The surface we are looking at belongs to the N-terminal Ras-GEF domain of Ras guanine nucleotide exchange factor R, from Dictyostelium discoideum. It is mostly helical, with exposed hydrophobic side chains among charged and polar ones, and the binder covering it was an antibody Fv. Every structure and outcome you will meet here came from a model's prediction, and none from an experiment.

Here is the target: GRYVPKAGTLNKLISALTQDNKHDISRYTKTFLLTYQSFTNPWKLMEKLIQRYNVPLDEKPDVRATTQLRVVSFMQTWIERNFNDFDDQLIGQLKEFRTRLLMDNNNDLAVILGGLIKKKE

And here is the starting antibody: VH: QVQLQQSGPRLVRPSQTLSLTCAISGDSITSSNVYWSWIRQSPSRGLEWLGRTYYRGSWYNEYAVSVKSRITVNPDTSRNQFTLQLNSVTPEDTALYYCARMPSNGSPSYREYWGQGTLVTVSS VL: QSALTQPASVSGSPGQSITISCTGTSSDVPLLPLFTWYQQHPDKAPKVLLYYADTRPSGVSSRFSGSKSGNTASLTISGLQAEDQADYHCSSIDLDRKLVFGGGTKLTVL

Folding the sequences together gives this model.
């Protein structure tokens, strides 16, 4: 039978965002972005990235900060390499997420997204 | 009005522990959204971040990989100061050492405060 | 080799504009585009000139401006003055939020 992609593959990417092996994360990100639309779509990917940004409340502050930074770093790579994935609704979600970053006092991450959004306007 | 005043010995023998103190005035060491950091500078390595301590309901530490096995950064809330301890020093640890108060999360009112620097020589 | 590359030296005459570059090296360890520029005079601690690549803290002259494109930040000093002679450092953060500095640039004012 044909392989049917499962939510576990996207969950594996998101889990890898919290691992302390940066070389593997960069390679996984590039490979994932080349292939992900064969088993998921940009809307689900955005949803999962935002869910990962919502780090559990009992997590250590350094792990929380690192996880949130790596979610935004993934979004940066996605926007830079695959901007054609971003329709008007996804761009609207990016703008809403930037507002969330400011509300959470993640001003440096908001600066990153703000620059990426401005580049595409 | 935040000021960081450094103190500590300027000559340390190889294999001993380098110990420096950074006294804080105009702010509390338990202030949120800041990092209390140590950075050193040498002609061969330039500026090099060593590590930090910070308070988020508890104390947390993060260290550069290059020194992680030898470094400790300790807060002292009663004296409003933090210390650098670097064990088992060699001549390659000779450097100008700075403490610094750095914003975390990139606040719009971004301000860094650096101590005056302490030149530490590691020599027999 | 630093993960951030700066020219070792740059020079200019009073009244000219000069630009100092800071480039993340091509590596498996990415740096964020959150560049900070420092000015350091002899025997003094570094002082922040720009953060987030292009934002000046209060009290910093508008002669200092910054830009970024991709993984390169640029510091421009316009109307060069004798007191601008100093070392200039750039920094950014890695994916663990650890600070990384460039090698520094010595500016000589002729």
């Amino acid at each position: 039978g044909r392989y049917v992609p499962k939510a576990g593959t996207l969950n594996k990417l998101i889990s890898a965002l919290t691992q302390d092996n940066k070389h593997d994360i960069s390679r996984y990100t590039k490979t994932f972005l080349l292939t992900y639309q064969s088993f998921t779509n940009p809307w689900k990917l955005m949803e999962k990235l935002i869910q990962r940004y919502n780090v559990p409340l009992d997590e250590k502050p350094d792990v929380r900060a690192t996880t949130q930074l790596r979610v935004v770093s993934f979004m940066q790579t996605w926007i830079e390499r695959n901007f054609n994935d971003f329709d008007d609704q996804l761009i609207g979600q990016l703008k809403e997420f930037r507002t969330r970053l400011l509300m959470d006092n993640n001003n440096d991450l908001a600066v990153i997204l703000g620059g990426l959004i401005k580049k595409k306007e | 009005q935040v000021q960081l005043q450094q103190s500590g010995p300027r000559l340390v023998r190889p294999s001993q522990t380098l110990s420096l103190t950074c006294a804080i005035s105009g702010d509390s060491i338990t202030s949120s959204n800041v990092y209390w950091s140590w950075i050193r500078q040498s002609p061969s390595r330039g500026l090099e971040w060593l590590g930090r301590t910070y308070y988020r309901g508890s104390w947390y530490n993060e260290y550069a990989v290059s020194v992680k096995s030898r470094i400790t950064v300790n807060p002292d809330t009663s004296r409003n100061q933090f210390t650098l301890q670097l064990n088992s020093v060699t001549p390659e640890d000779t450097a100008l050492y700075y403490c610094a108060r750095m914003p975390s999360n990139g606040s719009p009112s971004y301000r860094e405060y650096w101590g005056q620097g302490t030149l530490v020589t590691v020599s027999s | 080799q630093s993960a951030l590359t700066q020219p070792a030296s740059v020079s200019g005459s009073p009244g000219q504009s000069i630009t100092i570059s800071c480039t993340g090296t091509s590596s498996d360890v990415p740096l964020l585009p959150l560049f900070t520029w420092y000015q350091q005079h002899p025997d003094k601690a570094p002082k922040v000139l720009l953060y987030y690549a292009d934002t000046r803290p209060s009290g910093v002259s508008s002669r200092f401006s910054g830009s970024k494109s991709g993984n390169t930040a640029s510091l421009t000093i316009s109307g060069l003055q004798a007191e601008d002679q100093a070392d200039y450092h750039c920094s950014s953060i890695d994916l663990d939020r650890k600070l990384v500095f460039g090698g520094g640039t010595k500016l000589t004012v002729l």

Numbering runs sequentially along each chain, without an antibody scheme. At the start, VL made most of the contacts: CDR-L1 lay against target Leu69 and Ile112, while CDR-L3 formed salt bridges with target Lys22, Arg70 and Asp108. VH reached target Pro61 and Asn107. A script chose the substitutions, and each design was built on the best one so far, which I will call the parent sequence.

We began with VL L34H, in CDR-L1, where the leucine rested against target Asp108 and Ile112. Its predicted effect on binding was strongly unfavorable. The antibody could no longer be placed with confidence, perhaps because a polar ring was a poor partner for the isoleucine. The leucine stayed.

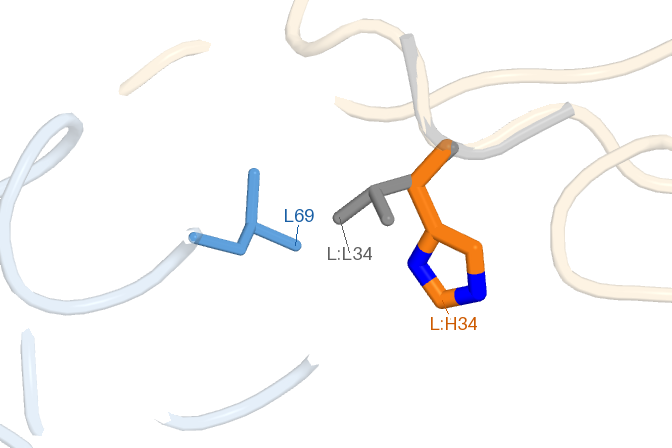
VL L34H near target Leu69, with the old binder laid onto the new pose, the old side chain in gray, the new one in orange and target residues in blue. The close-ups each come from a single predicted structure, whose polar contacts are dashed; the discussion ignores those that don't recur across predictions.

Next came VH G106S, at a CDR-H3 glycine that only grazed target Asn107. This one was flagged as probably indistinguishable from the parent sequence. The serine contacted target Asn105 and hydrogen-bonded to its backbone, while its own backbone bonded to target Asn107. Those bonds may merely have replaced bonds to water, and the substitution was not kept.

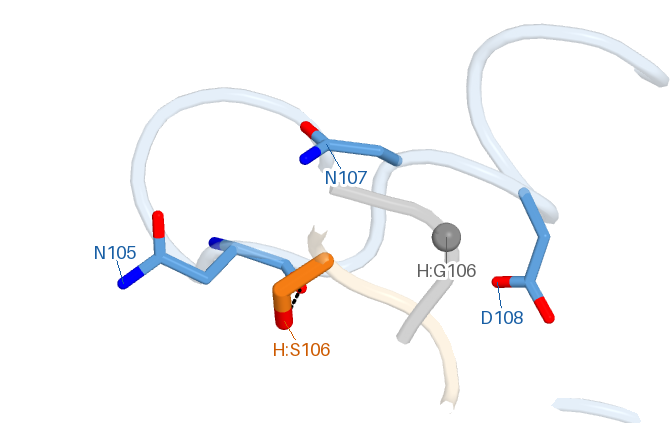
VH G106S with target Asn105, Asn107 and Asp108.

One design combined VH S104T, S107T and P108D, all in CDR-H3. Ser104 had no consistent contact, while Ser107 and Pro108 brushed target Asn107. Against the parent sequence, the trio was predicted to leave a far poorer binder. No reliable pose emerged, so we could blame neither a contact nor a single substitution, and all three were dropped.

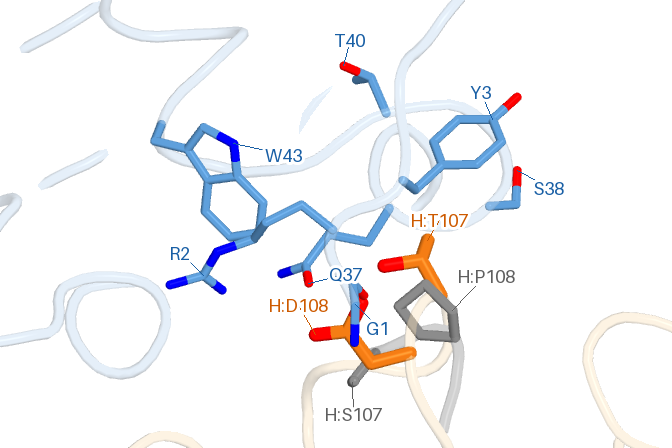
VH S107T and P108D, with the old binder overlaid on the new pose, near target residues including Arg2, Tyr3, Gln37 and Trp43.

Another brought together VL L32P, A53V and L99W, one in each light-chain CDR. Only Leu32 had held steady contacts, with target Leu69 and Ile112. The computed comparison with the parent sequence came back worse. Pro32 merely skimmed target Gln76, the pose shifted, and VL Leu95 also left target Leu69. Lost hydrophobic packing was a plausible cause, though the other substitutions could have contributed. None was retained.

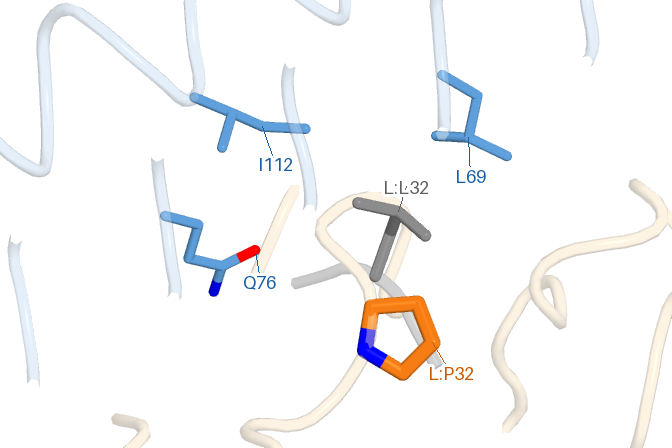
VL L32P with target Leu69, Gln76 and Ile112.

In CDR-L3, VL D94N changed an aspartate that formed a salt bridge with target Lys22. Carrying it, the antibody was expected to bind far more weakly than the parent sequence. Its placement became uncertain. Asparagine keeps roughly the shape of aspartate without the charge, which suggested that the charge mattered, and Asp94 remained.

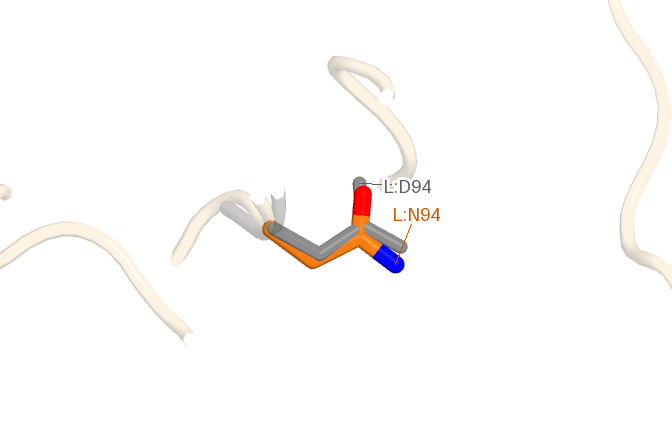
VL D94N, with the old binder overlaid on the new pose and no target residue close enough to draw.

VL L34A returned us to the leucine lying on target Asp108 and Ile112. What it produced, in the prediction, was much weaker binding. Again there was no trustworthy pose, and the leucine was kept. Taken with the histidine, this suggested that the site needed both hydrophobic character and enough length to reach the target.

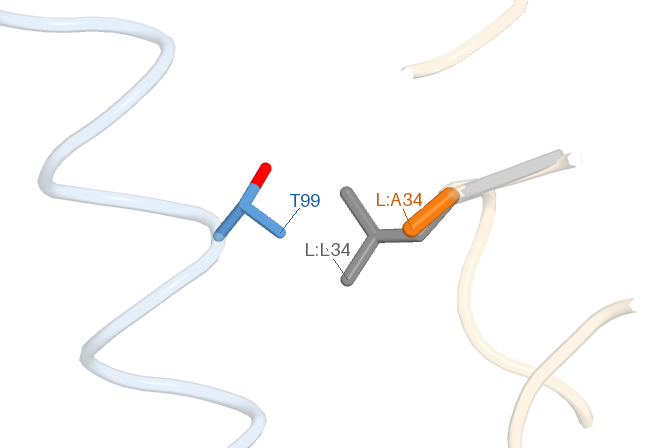
VL L34A near target Thr99, with the old binder overlaid on the new pose.

Next door, VL P33N replaced a proline that sat against target Gln76 and Ile112. The predicted effect on binding was favorable, and this design became the parent sequence. The asparagine contacted only Gln76, so the contacts did not explain the gain. Possibly removing proline's constraint on the backbone let the loop settle more comfortably.

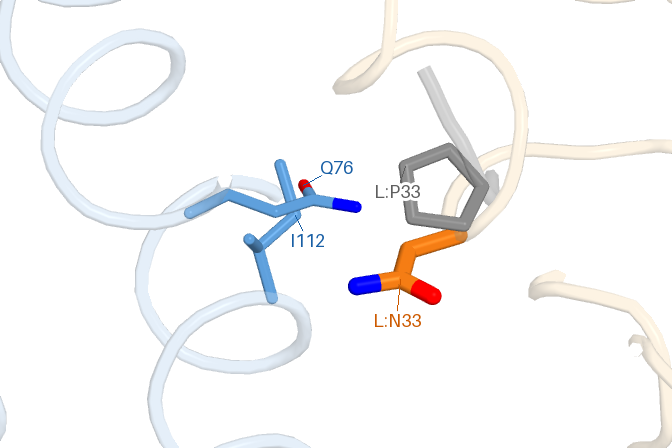
VL P33N with target Gln76 and Ile112.

Then VH R56Y, VH P108D and VL A53L arrived together. Arg56, in CDR-H2, leaned on target Pro61, Pro108 grazed target Asn107, and Ala53 had no steady partner. The set was flagged as slightly tighter in predicted binding, and all three were carried forward. Tyr56 still met Pro61, Asp108 of VH still only grazed Asn107, and Leu53 found no partner. Nearby, the backbones of VL Leu31 and Asn33 gained hydrogen bonds to target Gln76, and VL Leu32 reached target Val72. Aromatic rings often stack well on proline, but no substitution could be credited alone.

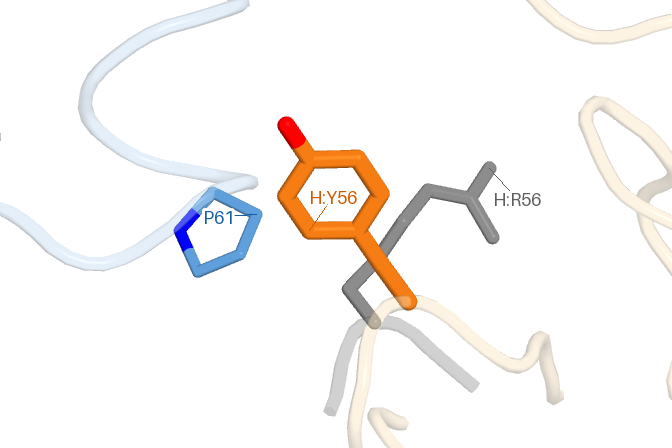
VH R56Y with target Pro61.

VH S107T was then tried by itself, at the serine lightly touching target Asn107. Against the parent sequence, it was predicted to leave binding about unchanged. The threonine made no lasting contact, and hydrogen bonds elsewhere were both gained and lost. The position seemed peripheral, and the serine stayed.

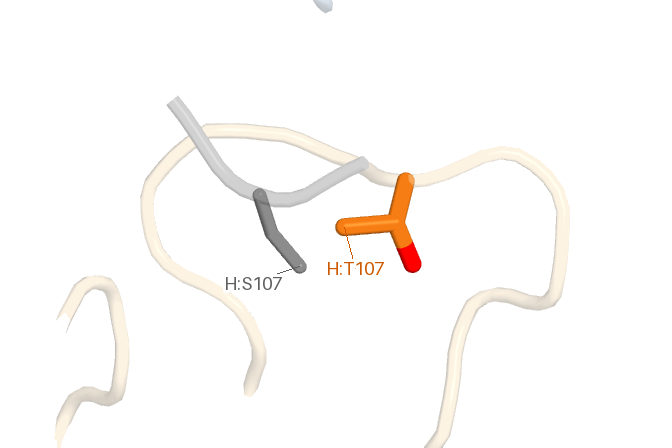
VH S107T, with the old binder overlaid on the new pose and no target residue in drawing range.

VH S104T also had its own turn, at a serine without a steady target partner. The computed comparison read as roughly equivalent to the parent sequence. The threonine found no partner either. VH Ser107 gained a backbone hydrogen bond to target Asn107 while CDR-L1 lost some contacts, perhaps an even trade, and the substitution was left behind.

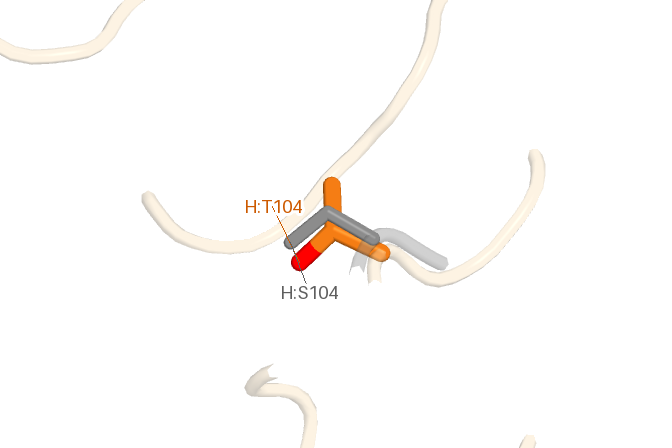
VH S104T, with no target residue near enough to draw.

In CDR-L1, VL S26Q changed a serine that just reached the target's own Ser26. Carrying it, the antibody was predicted to bind much like the parent sequence. The glutamine held no steady contact, although its neighbours gained backbone hydrogen bonds to target Ser26 and VL Leu32 lost packing. This side chain apparently mattered little, and the parent sequence stood.

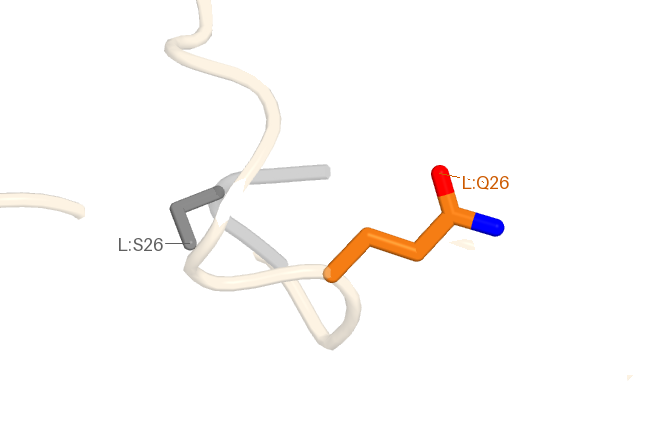
VL S26Q, with the old binder overlaid on the new pose and no target residue close enough to show.

Further along, VL L31Q replaced a leucine whose backbone hydrogen-bonded to target Gln76. What it produced was essentially unaltered binding in the model. The glutamine settled against target Leu69 and Ile112, but VL Leu32 came away from target Val72, Ser73 and Ile112. One residue seemed to have taken over its neighbour's job, and the design was not adopted.

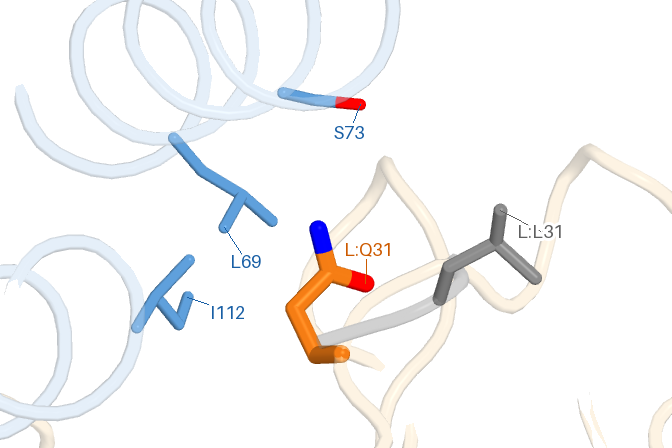
VL L31Q with target Leu69, Ser73 and Ile112, the old binder overlaid on the new pose.

Over in CDR-H3, VH N105L changed an asparagine that hydrogen-bonded to target Asn106 and paired, backbone to backbone, with target Asn107 and Asp108. Its computed effect on binding was unfavorable. The leucine lay against target Leu69 and Asp108, but those hydrogen bonds were gone and CDR-L1 lost packing. This stretch of the target seemed to prefer a polar partner, and the asparagine stayed.

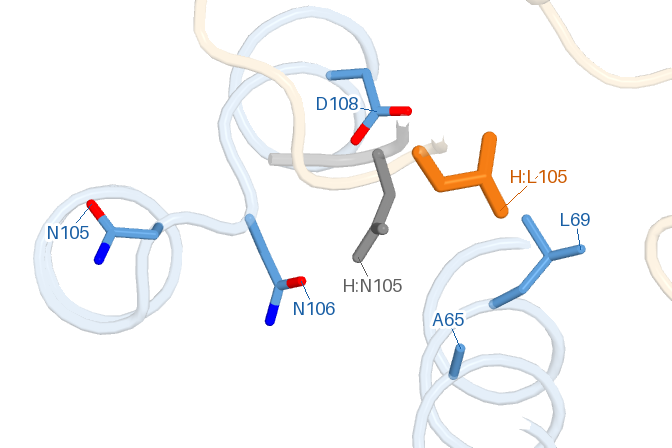
VH N105L with target Ala65, Leu69, Asn105, Asn106 and Asp108.

VL N33Y revisited a residue that, in the current parent sequence, hydrogen-bonded to target Gln76 and touched Ile112. The prediction flagged it as a tighter binder, and it was carried forward. The tyrosine spread across target Gln76, Ile112, Gly115 and Leu116. Glycine leaves an open spot on a helix face, and a broad ring probably covered it as neither proline nor asparagine could.

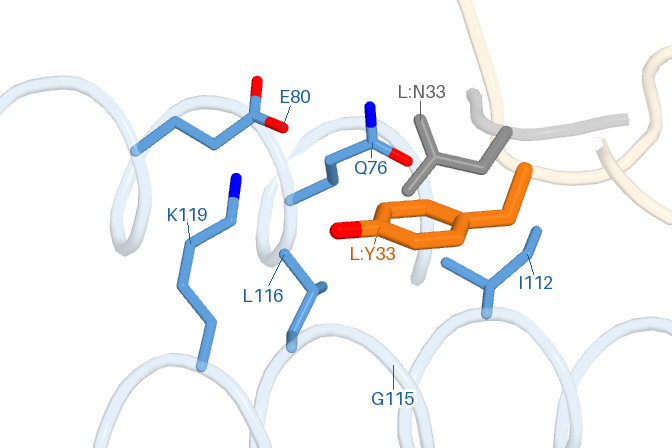
VL N33Y with target Gln76, Glu80, Ile112, Gly115, Leu116 and Lys119.

On this background VH S104T came up again, the serine still lacking a steady contact. Against the parent sequence, it was now predicted to leave a poorer binder, and it was dropped. The threonine scarcely reached target Asp108, but VH Asn105 and Gly106 lost backbone hydrogen bonds to the target's Asn107 and Asp108 stretch. The branched side chain may have disturbed the loop. Notice that the same substitution had been neutral in an earlier parent.

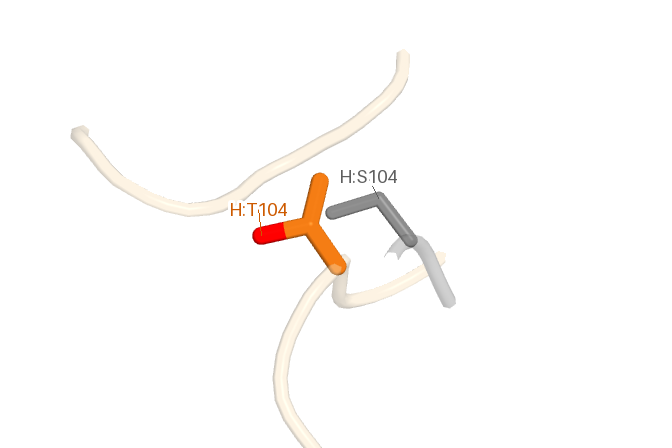
VH S104T, with no target residue within drawing range.

VL L32M altered the leucine now resting on target Ser73 and Ile112. The computed comparison came back slightly better, making this the parent sequence. Methionine kept both contacts and added target Leu69, plausibly because its longer, flexible chain could reach all three.

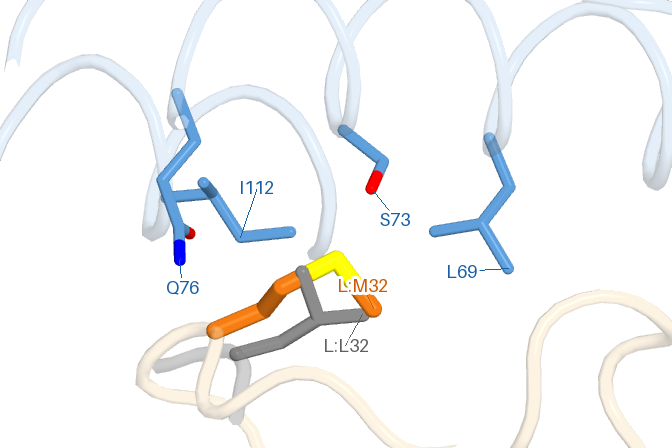
VL L32M with target Leu69, Ser73, Gln76 and Ile112.

VL M32K then put a charge where methionine had bridged target Leu69, Ser73 and Ile112. Carrying it, the antibody was expected to bind about as well as the parent sequence. The lysine turned instead to target Gln76 and formed a salt bridge with Glu80, while VL Lys68 lost its own bridge to that glutamate. The gains and losses may have cancelled, and methionine was kept.

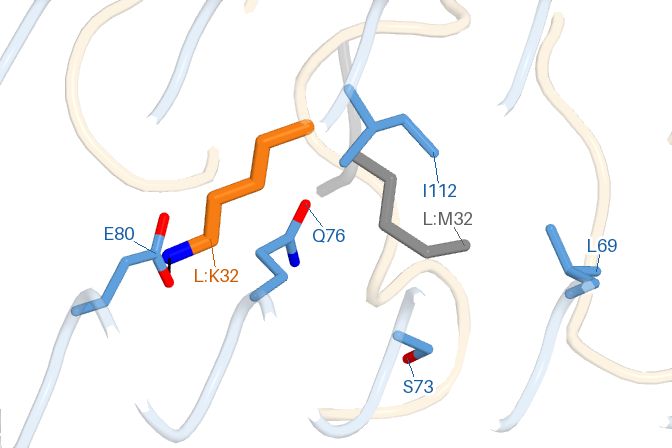
VL M32K with target Leu69, Ser73, Gln76, Glu80 and Ile112.

VL D28Y replaced a CDR-L1 aspartate in glancing contact with target Lys22 and His23. What it produced was little change in predicted binding, so the aspartate stayed. The tyrosine found no steady partner, and packing elsewhere was reshuffled. A large ring apparently offered little without a surface to lie on.

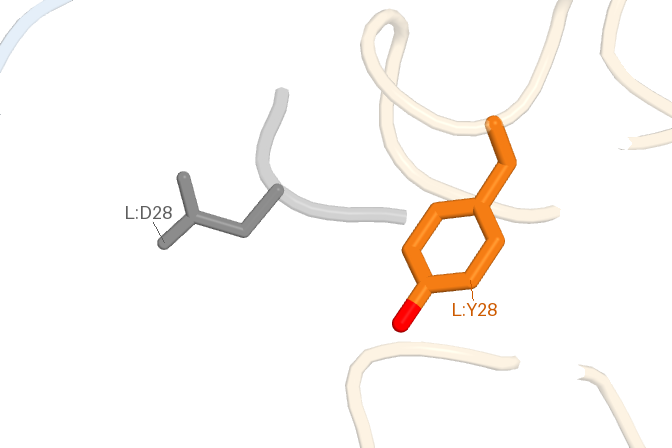
VL D28Y, with the old binder overlaid on the new pose and no target residue near enough to show.

The best design overall was therefore the one made by VL L32M. It carried VH R56Y and P108D with VL L32M, P33Y and A53L, and it was predicted to bind far better than the starting antibody, with a confidently modelled interface.

Here is its sequence: VH: QVQLQQSGPRLVRPSQTLSLTCAISGDSITSSNVYWSWIRQSPSRGLEWLGRTYYYGSWYNEYAVSVKSRITVNPDTSRNQFTLQLNSVTPEDTALYYCARMPSNGSDSYREYWGQGTLVTVSS VL: QSALTQPASVSGSPGQSITISCTGTSSDVPLMYLFTWYQQHPDKAPKVLLYYLDTRPSGVSSRFSGSKSGNTASLTISGLQAEDQADYHCSSIDLDRKLVFGGGTKLTVL

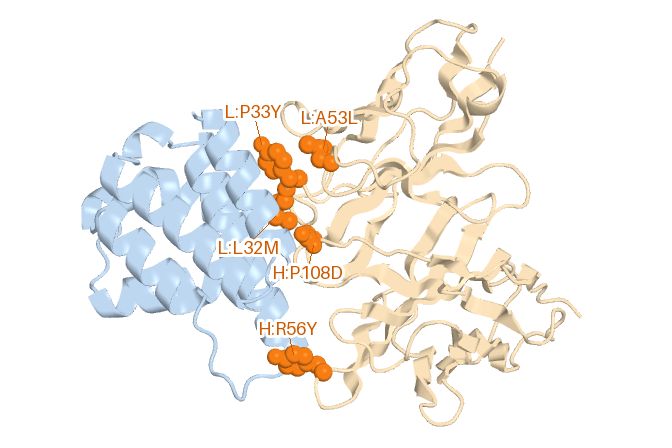
The whole final complex, with the target in pale blue, the binder in pale orange and the side chains that differ from the start as orange spheres.

So what did this target want? The predictions favored hydrophobic cover from CDR-L1 around target Ile112. That meant leucine at VL 34 and a tyrosine at VL 33 extending to target Gly115 and Leu116. At VL 32 they leaned slightly toward a long, flexible side chain, with lysine doing about as well as methionine through different contacts.

Around that patch they favored polar partners: a negative charge at VL 94, although its starting salt bridge was not among the final contacts, and asparagine at VH 105 beside target Asn106. VL Asp96 and Arg97 held salt bridges in both the starting and final models but were never varied, and VH Tyr56, lying with Tyr60 on target Pro61, was never tested alone.

The predictions argued against shrinking VL Leu34 or making it polar, neutralizing VL Asp94, and putting leucine at VH 105. They also gave reason for caution with threonine at VH 104 and, less directly, proline at VL 32. Larger side chains at the fringe, at VL 26, VL 28 and VH 107, brought no predicted gain.